The target is Rpo5, a subunit of DNA-directed RNA polymerase from the archaeal group Candidatus Parvarchaeota; the chain used here may be just one domain of it.

Target sequence: MDIDIFANRLSPKYKILDSNEADSILLRFKCSRSNLPKIRMADPAVIALKANEGDILEITRASKTAGEAVYYRVVIR

The binder is a 121-residue nanobody, numbered sequentially rather than by an antibody scheme.

Starting design: QVQLVESGGGSVQAGGSLRLSCAASGVTSDDYNLGWFRQAPGKQREFVAAIESQFGRTYYADSVKGRFTITRDNAKNTMYLQMDSLKPEDTAVYYCNAEIFLYGGEDEDYWGQGTQVTVSS

Structure prediction before any mutation:
Amino acid sequence: MDIDIFANRLSPKYKILDSNEADSILLRFKCSRSNLPKIRMADPAVIALKANEGDILEITRASKTAGEAVYYRVVIR
Amino acid sequence: QVQLVESGGGSVQAGGSLRLSCAASGVTSDDYNLGWFRQAPGKQREFVAAIESQFGRTYYADSVKGRFTITRDNAKNTMYLQMDSLKPEDTAVYYCNAEIFLYGGEDEDYWGQGTQVTVSS
């Protein structure tokens, strides 16, 4: 059994979307960055990821209802 | 505090319909799933349906697809489960659930008290 066998199940995975991915998500869900929930530059996850203002983060975690819960936030100052 | 209040349970003949409601209050996260689980006597609690907060994507157990529809009224922070073409095997206590996703912390689960659905043949 690997040391981190449950890491993905117990903590979220953060991913900074590239330009194409961000555009696709905004188009697919017919929204703008201003419509997304926010996460601040001071947040420990933003700092650890070295994300910049305006980046869209894809946040994935295990869900007993959906299998995986995928949520999006935009980085703000 | 998160509170979930179910209503709409009752008794119905096979082939009939019921609509369950769950009013949610006290949810402070933007990222959560609202859903329904059910438990028949002597069985494990099983997933029925869920709806996500951000984009309203819906999820259904295979056993209820095509018969049950979950919706959400954002203004009232209430979700609904429309149950059509009910079968005796749908008989169970139905529980409203909030699965709340927190950043930098543990995810949380909240449950309602349950509402009985009985489908007679």

The site on the target includes helical residues such as F29 and N35, strand residues I59, R61 and A69 to R73, and the loop from S63 to A66. Nothing here is measured in a lab: every structure and every effect is a computed prediction. Each variant is compared with the template, meaning the best design so far. The first template is the starting design, which has no reliably modelled position on the target.

We begin in the binder's CDR2 with Q54->V, which replaces a flexible amide with a short, branched hydrocarbon. Q54 has no partners we can assign yet. The change is predicted to destabilize the complex. The binder's position remains uncertain, so contacts cannot explain the result, and Q54 stays.

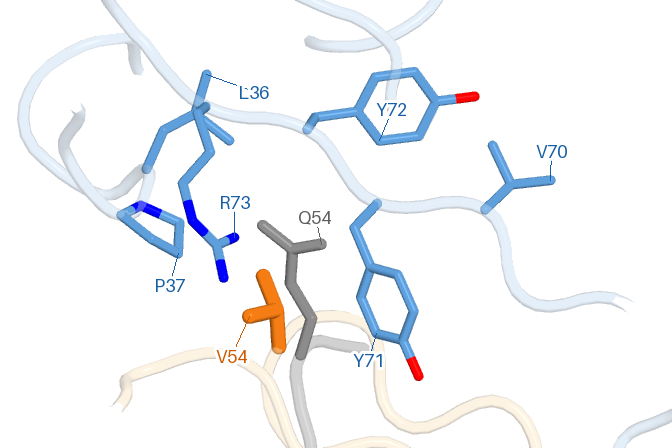
Q54->V near target P37, Y71 and Y72, with the old side chain gray, the new one orange and target residues blue. These views use one predicted model apiece and draw its polar contacts as dashes; the discussion ignores those that don't recur across predictions.

In CDR3, L102->Q makes a hydrophobic residue polar, again with no known contacts beforehand. The predicted effect is neutral. Q102 forms a hydrogen bond to target R61, but through its backbone, which does not require a glutamine. The template keeps its leucine.

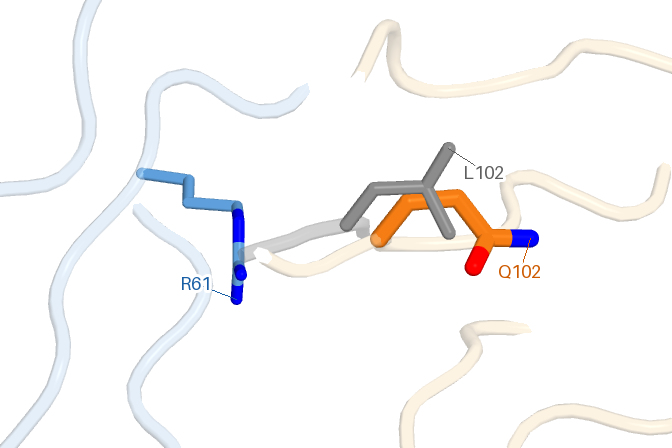
L102->Q beside target R61.

L102->F puts an aromatic ring in place of that same unplaced leucine. Predicted stability is about the same. F102 makes the same backbone bond to target R61, and since three different side chains fare alike, the side chain probably matters little at this stage. The change is not kept.

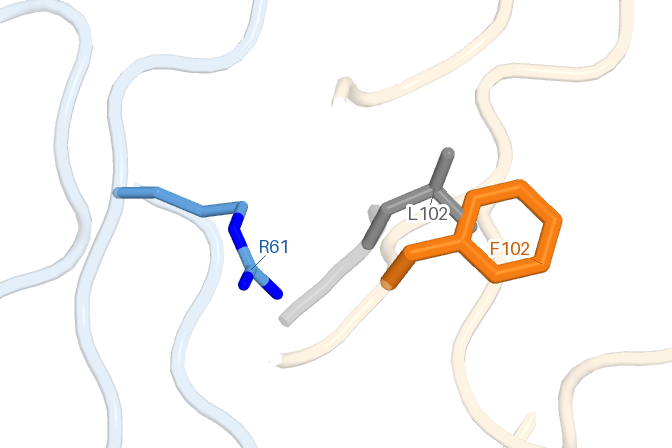
L102->F beside target R61.

Back in CDR2, F55->N exchanges a ring with no defined partners for a small amide. The predicted effect is negative. Losing hydrophobic surface could be the cause, but the binder still has no dependable placement in which to check this. F55 is retained.

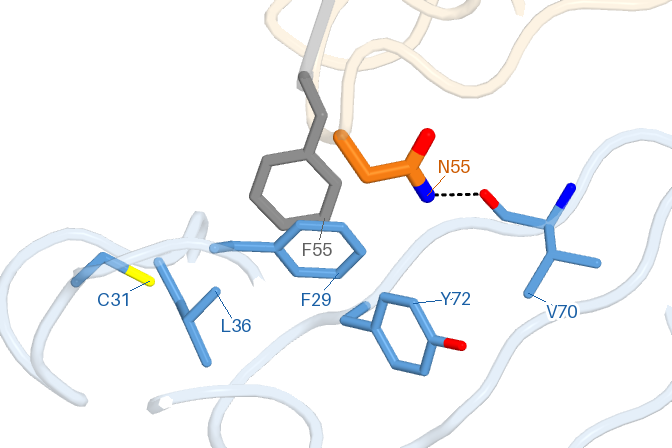
F55->N near target F29, C31, L36 and Y72.

Y103->F removes the hydroxyl from a CDR3 tyrosine whose contacts are likewise undetermined. The complex is predicted to be neither more nor less stable. With the binding mode still unresolved, this says little about the hydroxyl's value, and the starting design remains the template.

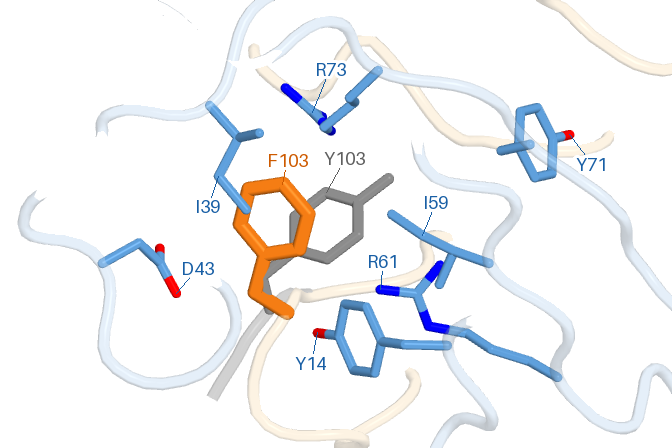
Y103->F near target D43, R61, Y71 and R73.

In CDR1, D31->W replaces a small acid, so far without assignable contacts, with the largest aromatic side chain. This is predicted to stabilize the complex greatly. The binder now has a defined position, with W31 lying against target P12, I59, T60, R61, A69 and Y71. An indole can cover both nonpolar side chains and the hydrocarbon stem of an arginine, so it probably supplies an anchor that aspartate could not. This variant becomes the template.

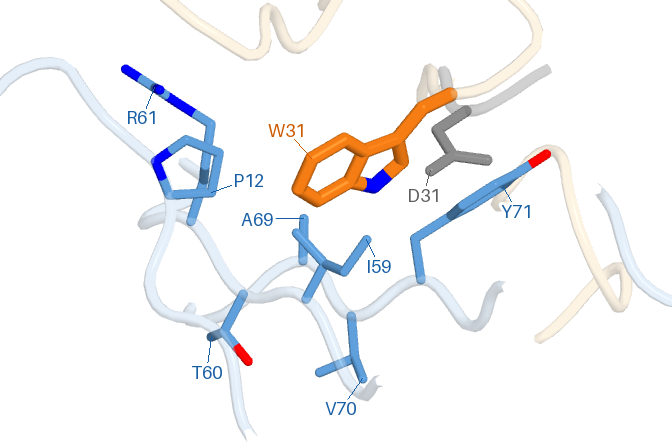
D31->W among target P12, I59, R61, A69 and Y71.

Q54->L comes next. In the new template, binder Q54 rests against target Y71 and Y72 and hydrogen-bonds to the backbone of Y72. The predicted effect is strongly negative. Leucine still touches both tyrosines and adds target P37, but it cannot make the hydrogen bond. Together with the earlier valine, this suggests that the position needs a polar tip as well as packing. The template is unchanged.

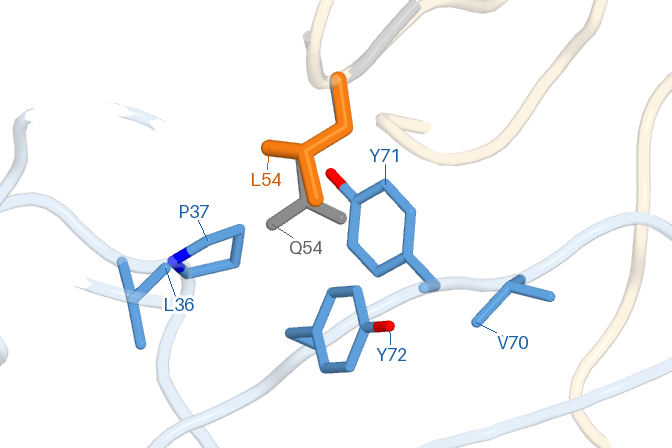
Q54->L near target P37, Y71 and Y72.

F55->W enlarges the neighboring binder ring, which sits against target F29, C31 and Y72. A large destabilization is predicted, and the binder loses its defined position. Tryptophan may be too bulky for this patch, whereas asparagine was probably too small and polar. Phenylalanine stays.

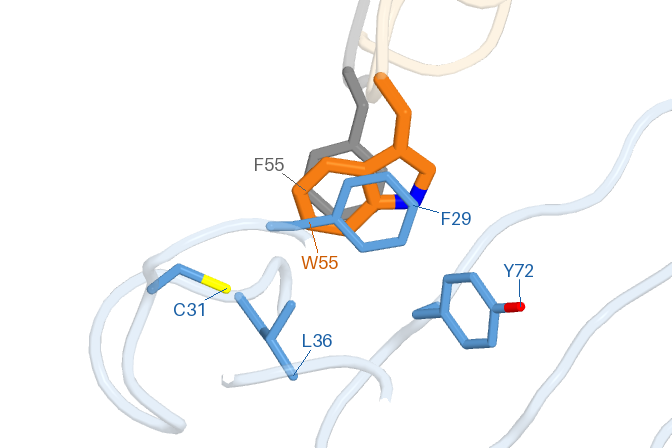
F55->W near target F29, C31, L36 and Y72.

In CDR3, F101->L swaps a ring that contacts target R61, S63 and A69 for a smaller aliphatic group. The change is predicted to destabilize the complex. L101 keeps R61 and A69 but misses S63. Elsewhere, binder W31 loses its packing with target P12, and binder D107 its packing with R61. The broader, flatter ring seems to seat this region better, and it is retained.

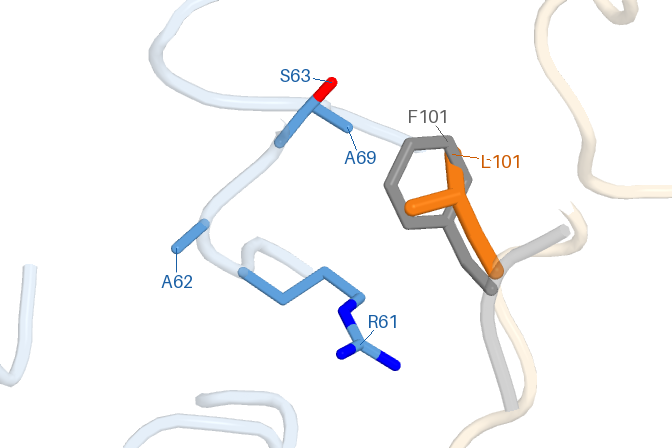
F101->L near target R61, S63 and A69.

Y59->V shortens a CDR2 residue that leans on target A66. The predicted effect is negative and large. Valine still touches A66, so the contacts do not account for the size of the loss. Tyrosine may cover more of the target loop or support the binder's own fold. It stays in the template.

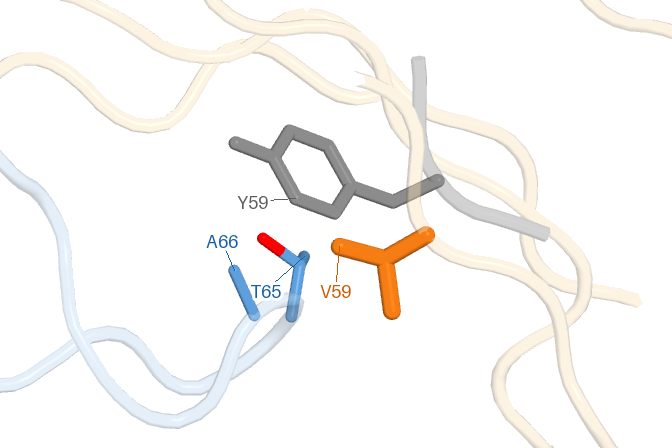
Y59->V beside target T65 and A66.

E99->R reverses a charge in CDR3. Binder E99 packs against target S63 and hydrogen-bonds to S63, T65 and the backbone of K64. The variant is predicted to be far less stable, and no reliable placement survives. A carboxylate suits a loop offering hydroxyls and backbone NH groups. Arginine is longer, donates hydrogen bonds rather than accepting them, and may be repelled by K64. The change is dropped.

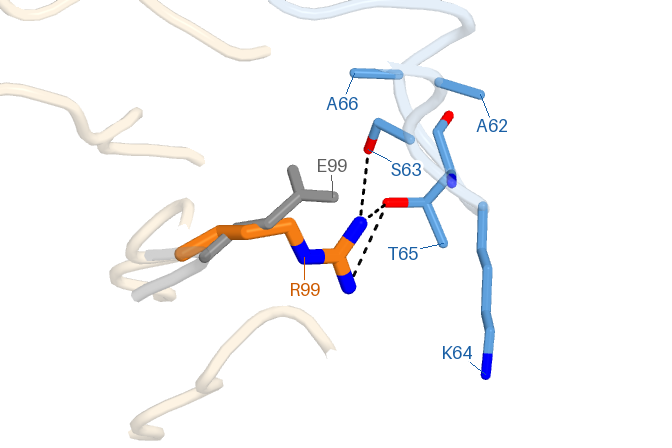
E99->R at the target loop containing S63, K64 and T65.

E99->N gives the same glutamate, with its bonds to target S63, K64 and T65, a shorter and uncharged replacement. Here too the predicted effect is strongly negative, and the binder's position becomes uncertain. Polarity alone appears insufficient, although this variant cannot separate lost length from lost charge. E99 remains.

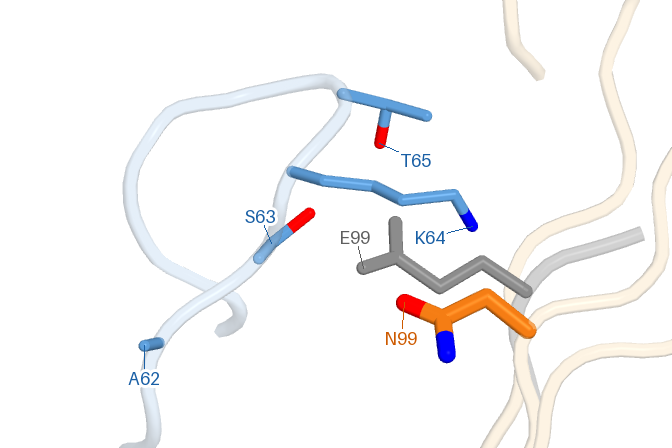
E99->N near target S63, K64 and T65.

In CDR1, N33->H alters another binder residue that hydrogen-bonds to target S63 and T65. This change is predicted to stabilize the complex. Histidine keeps both bonds and adds packing against target A69, while binder G105 gains a backbone-to-backbone hydrogen bond with target L10. The imidazole probably helps by preserving the polar role while filling more space. The template now carries W31 and H33.

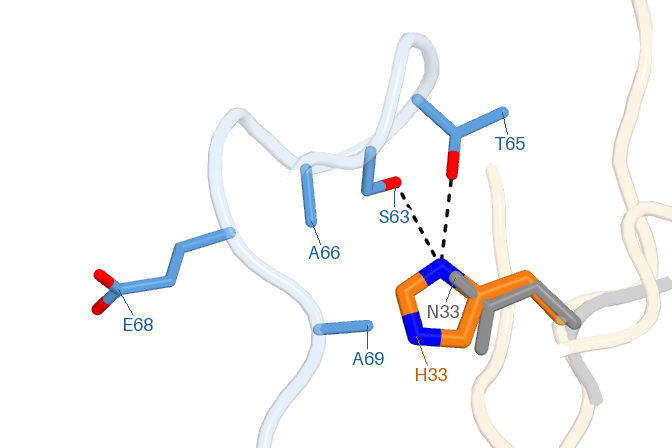
N33->H near target S63, T65 and A69.

E99->D keeps the charge but removes one methylene from the side chain that bonds to target S63, T65 and the K64 backbone. The predicted effect is negative. D99 forms a salt bridge with K64 in place of those bonds. Binder E106 gains contact with target L10, but G105 loses its bond there and D107 no longer packs against target R61. The shorter acid apparently cannot reach the loop's donors, and a salt bridge does not make up for them. Glutamate is kept.

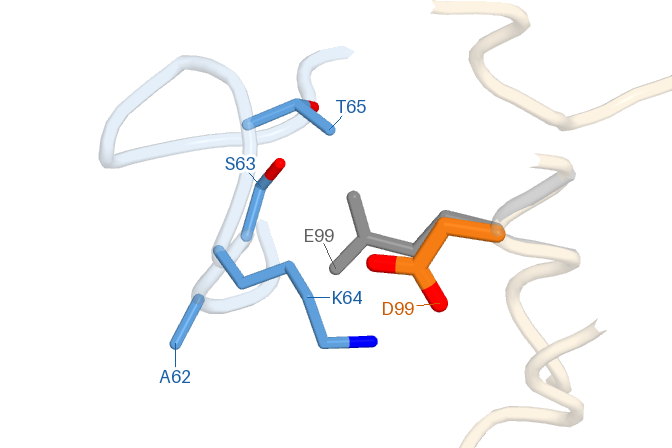
E99->D near target S63, K64 and T65.

The next variant combines Q54->K and D107->T. Binder Q54 contacts target Y71 and Y72 and bonds to the Y72 backbone, while binder D107 packs against target R61 and forms a salt bridge with it. Together, the changes are predicted to stabilize the complex.

K54 hydrogen-bonds to the backbone of target N35 and lies along P37 and Y71, and T107 hydrogen-bonds to R61. Binder E52 gains contact with target Y71, and binder F55 with target L36 and P37. Meanwhile W31 lets go of target P12 and T60, and H33 loses its bond to S63. Lysine fits the idea that position 54 needs a long stem and a polar tip, but neither change is tested alone, so the credit belongs to the pair. Both enter the template.

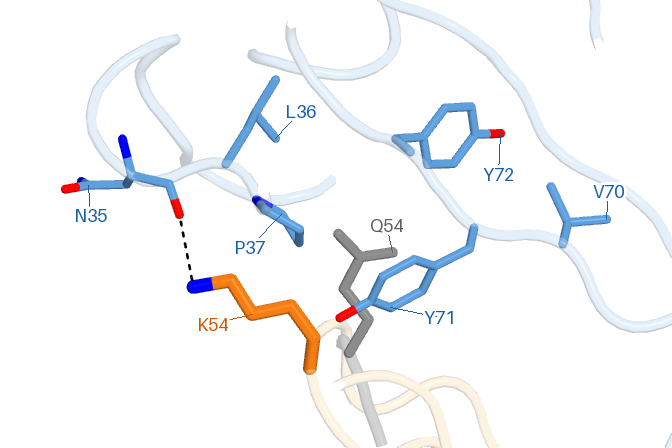
Q54->K, one of the two changes, near target N35, P37, Y71 and Y72.

G104->S and T107->A come together in CDR3. Binder G104 has no consistent partner, and T107 hydrogen-bonds to target R61. The predicted effect of the pair is negative. S104 only grazes R61, and A107 makes no lasting contact. Binder E106 also loses its backbone bond to R61, and binder W111 its packing against target K64. The missing threonine hydroxyl, the loss of glycine's flexibility, or both could be responsible. Neither change is kept.

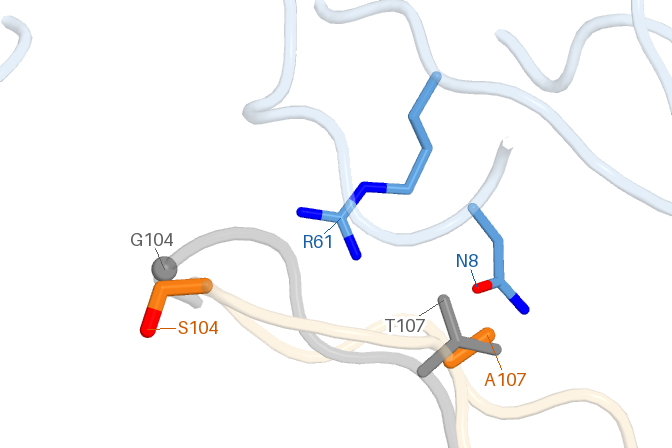
G104->S and T107->A near target N8 and R61.

E99->Q preserves length while removing charge. In this template, binder E99 packs against target S63 and bonds to the S63 and T65 side chains and the K64 and T65 backbone. The change is predicted to destabilize the complex severely, leaving no well-defined binding mode. Since glutamine has the reach and aspartate has the charge, yet both fall short, the loop appears to need the two together. The template keeps E99.

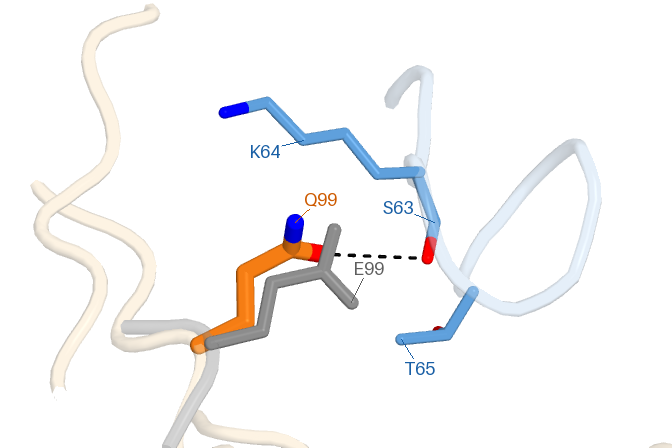
E99->Q near target S63, K64 and T65.

The best design overall carries D31->W, N33->H, Q54->K and D107->T. Its interface is modelled with confidence, and its complex is predicted to be far more stable than that of the starting design.

Final design: QVQLVESGGGSVQAGGSLRLSCAASGVTSDWYHLGWFRQAPGKQREFVAAIESKFGRTYYADSVKGRFTITRDNAKNTMYLQMDSLKPEDTAVYYCNAEIFLYGGETEDYWGQGTQVTVSS

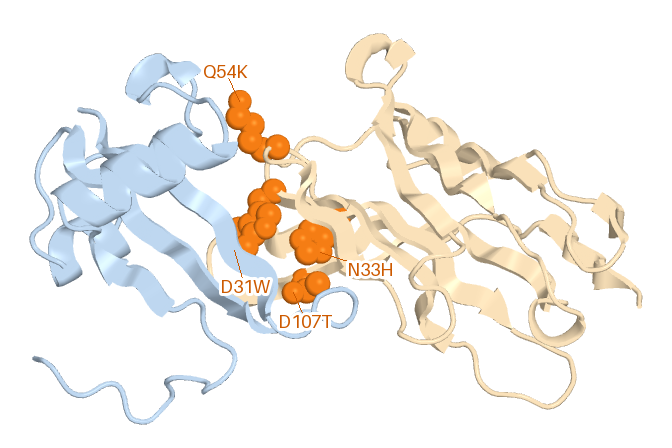
The whole final complex, with the target pale blue, the binder pale orange and side chains that differ from the start as orange spheres.

What, then, does this target want? On the strand surface around target I59, R61, A69 and Y71, the predictions favor broad aromatic side chains: tryptophan at binder position 31 and phenylalanine at 101. At the target's S63 to A66 loop, they favor glutamate at 99, a polar ring such as histidine at 33, and tyrosine at 59. Binder framework residues F37, F47 and W111 also pack against this loop, though they are untested.

Toward target F29, P37 and Y72, the predictions favor phenylalanine at binder position 55, beside a long side chain at 54 that can hydrogen-bond to the target backbone. Target R61 takes hydrogen bonds from the CDR3 backbone and from T107, which is favored in combination with K54. Binder positions 102 and 103 look tolerant, but only on evidence from the poorly placed starting design.

The predictions argue against altering the charge or length at 99, placing a purely hydrophobic residue at 54, using a bulkier ring or a small amide at 55, and trading the rings at 59 and 101 for smaller aliphatic groups.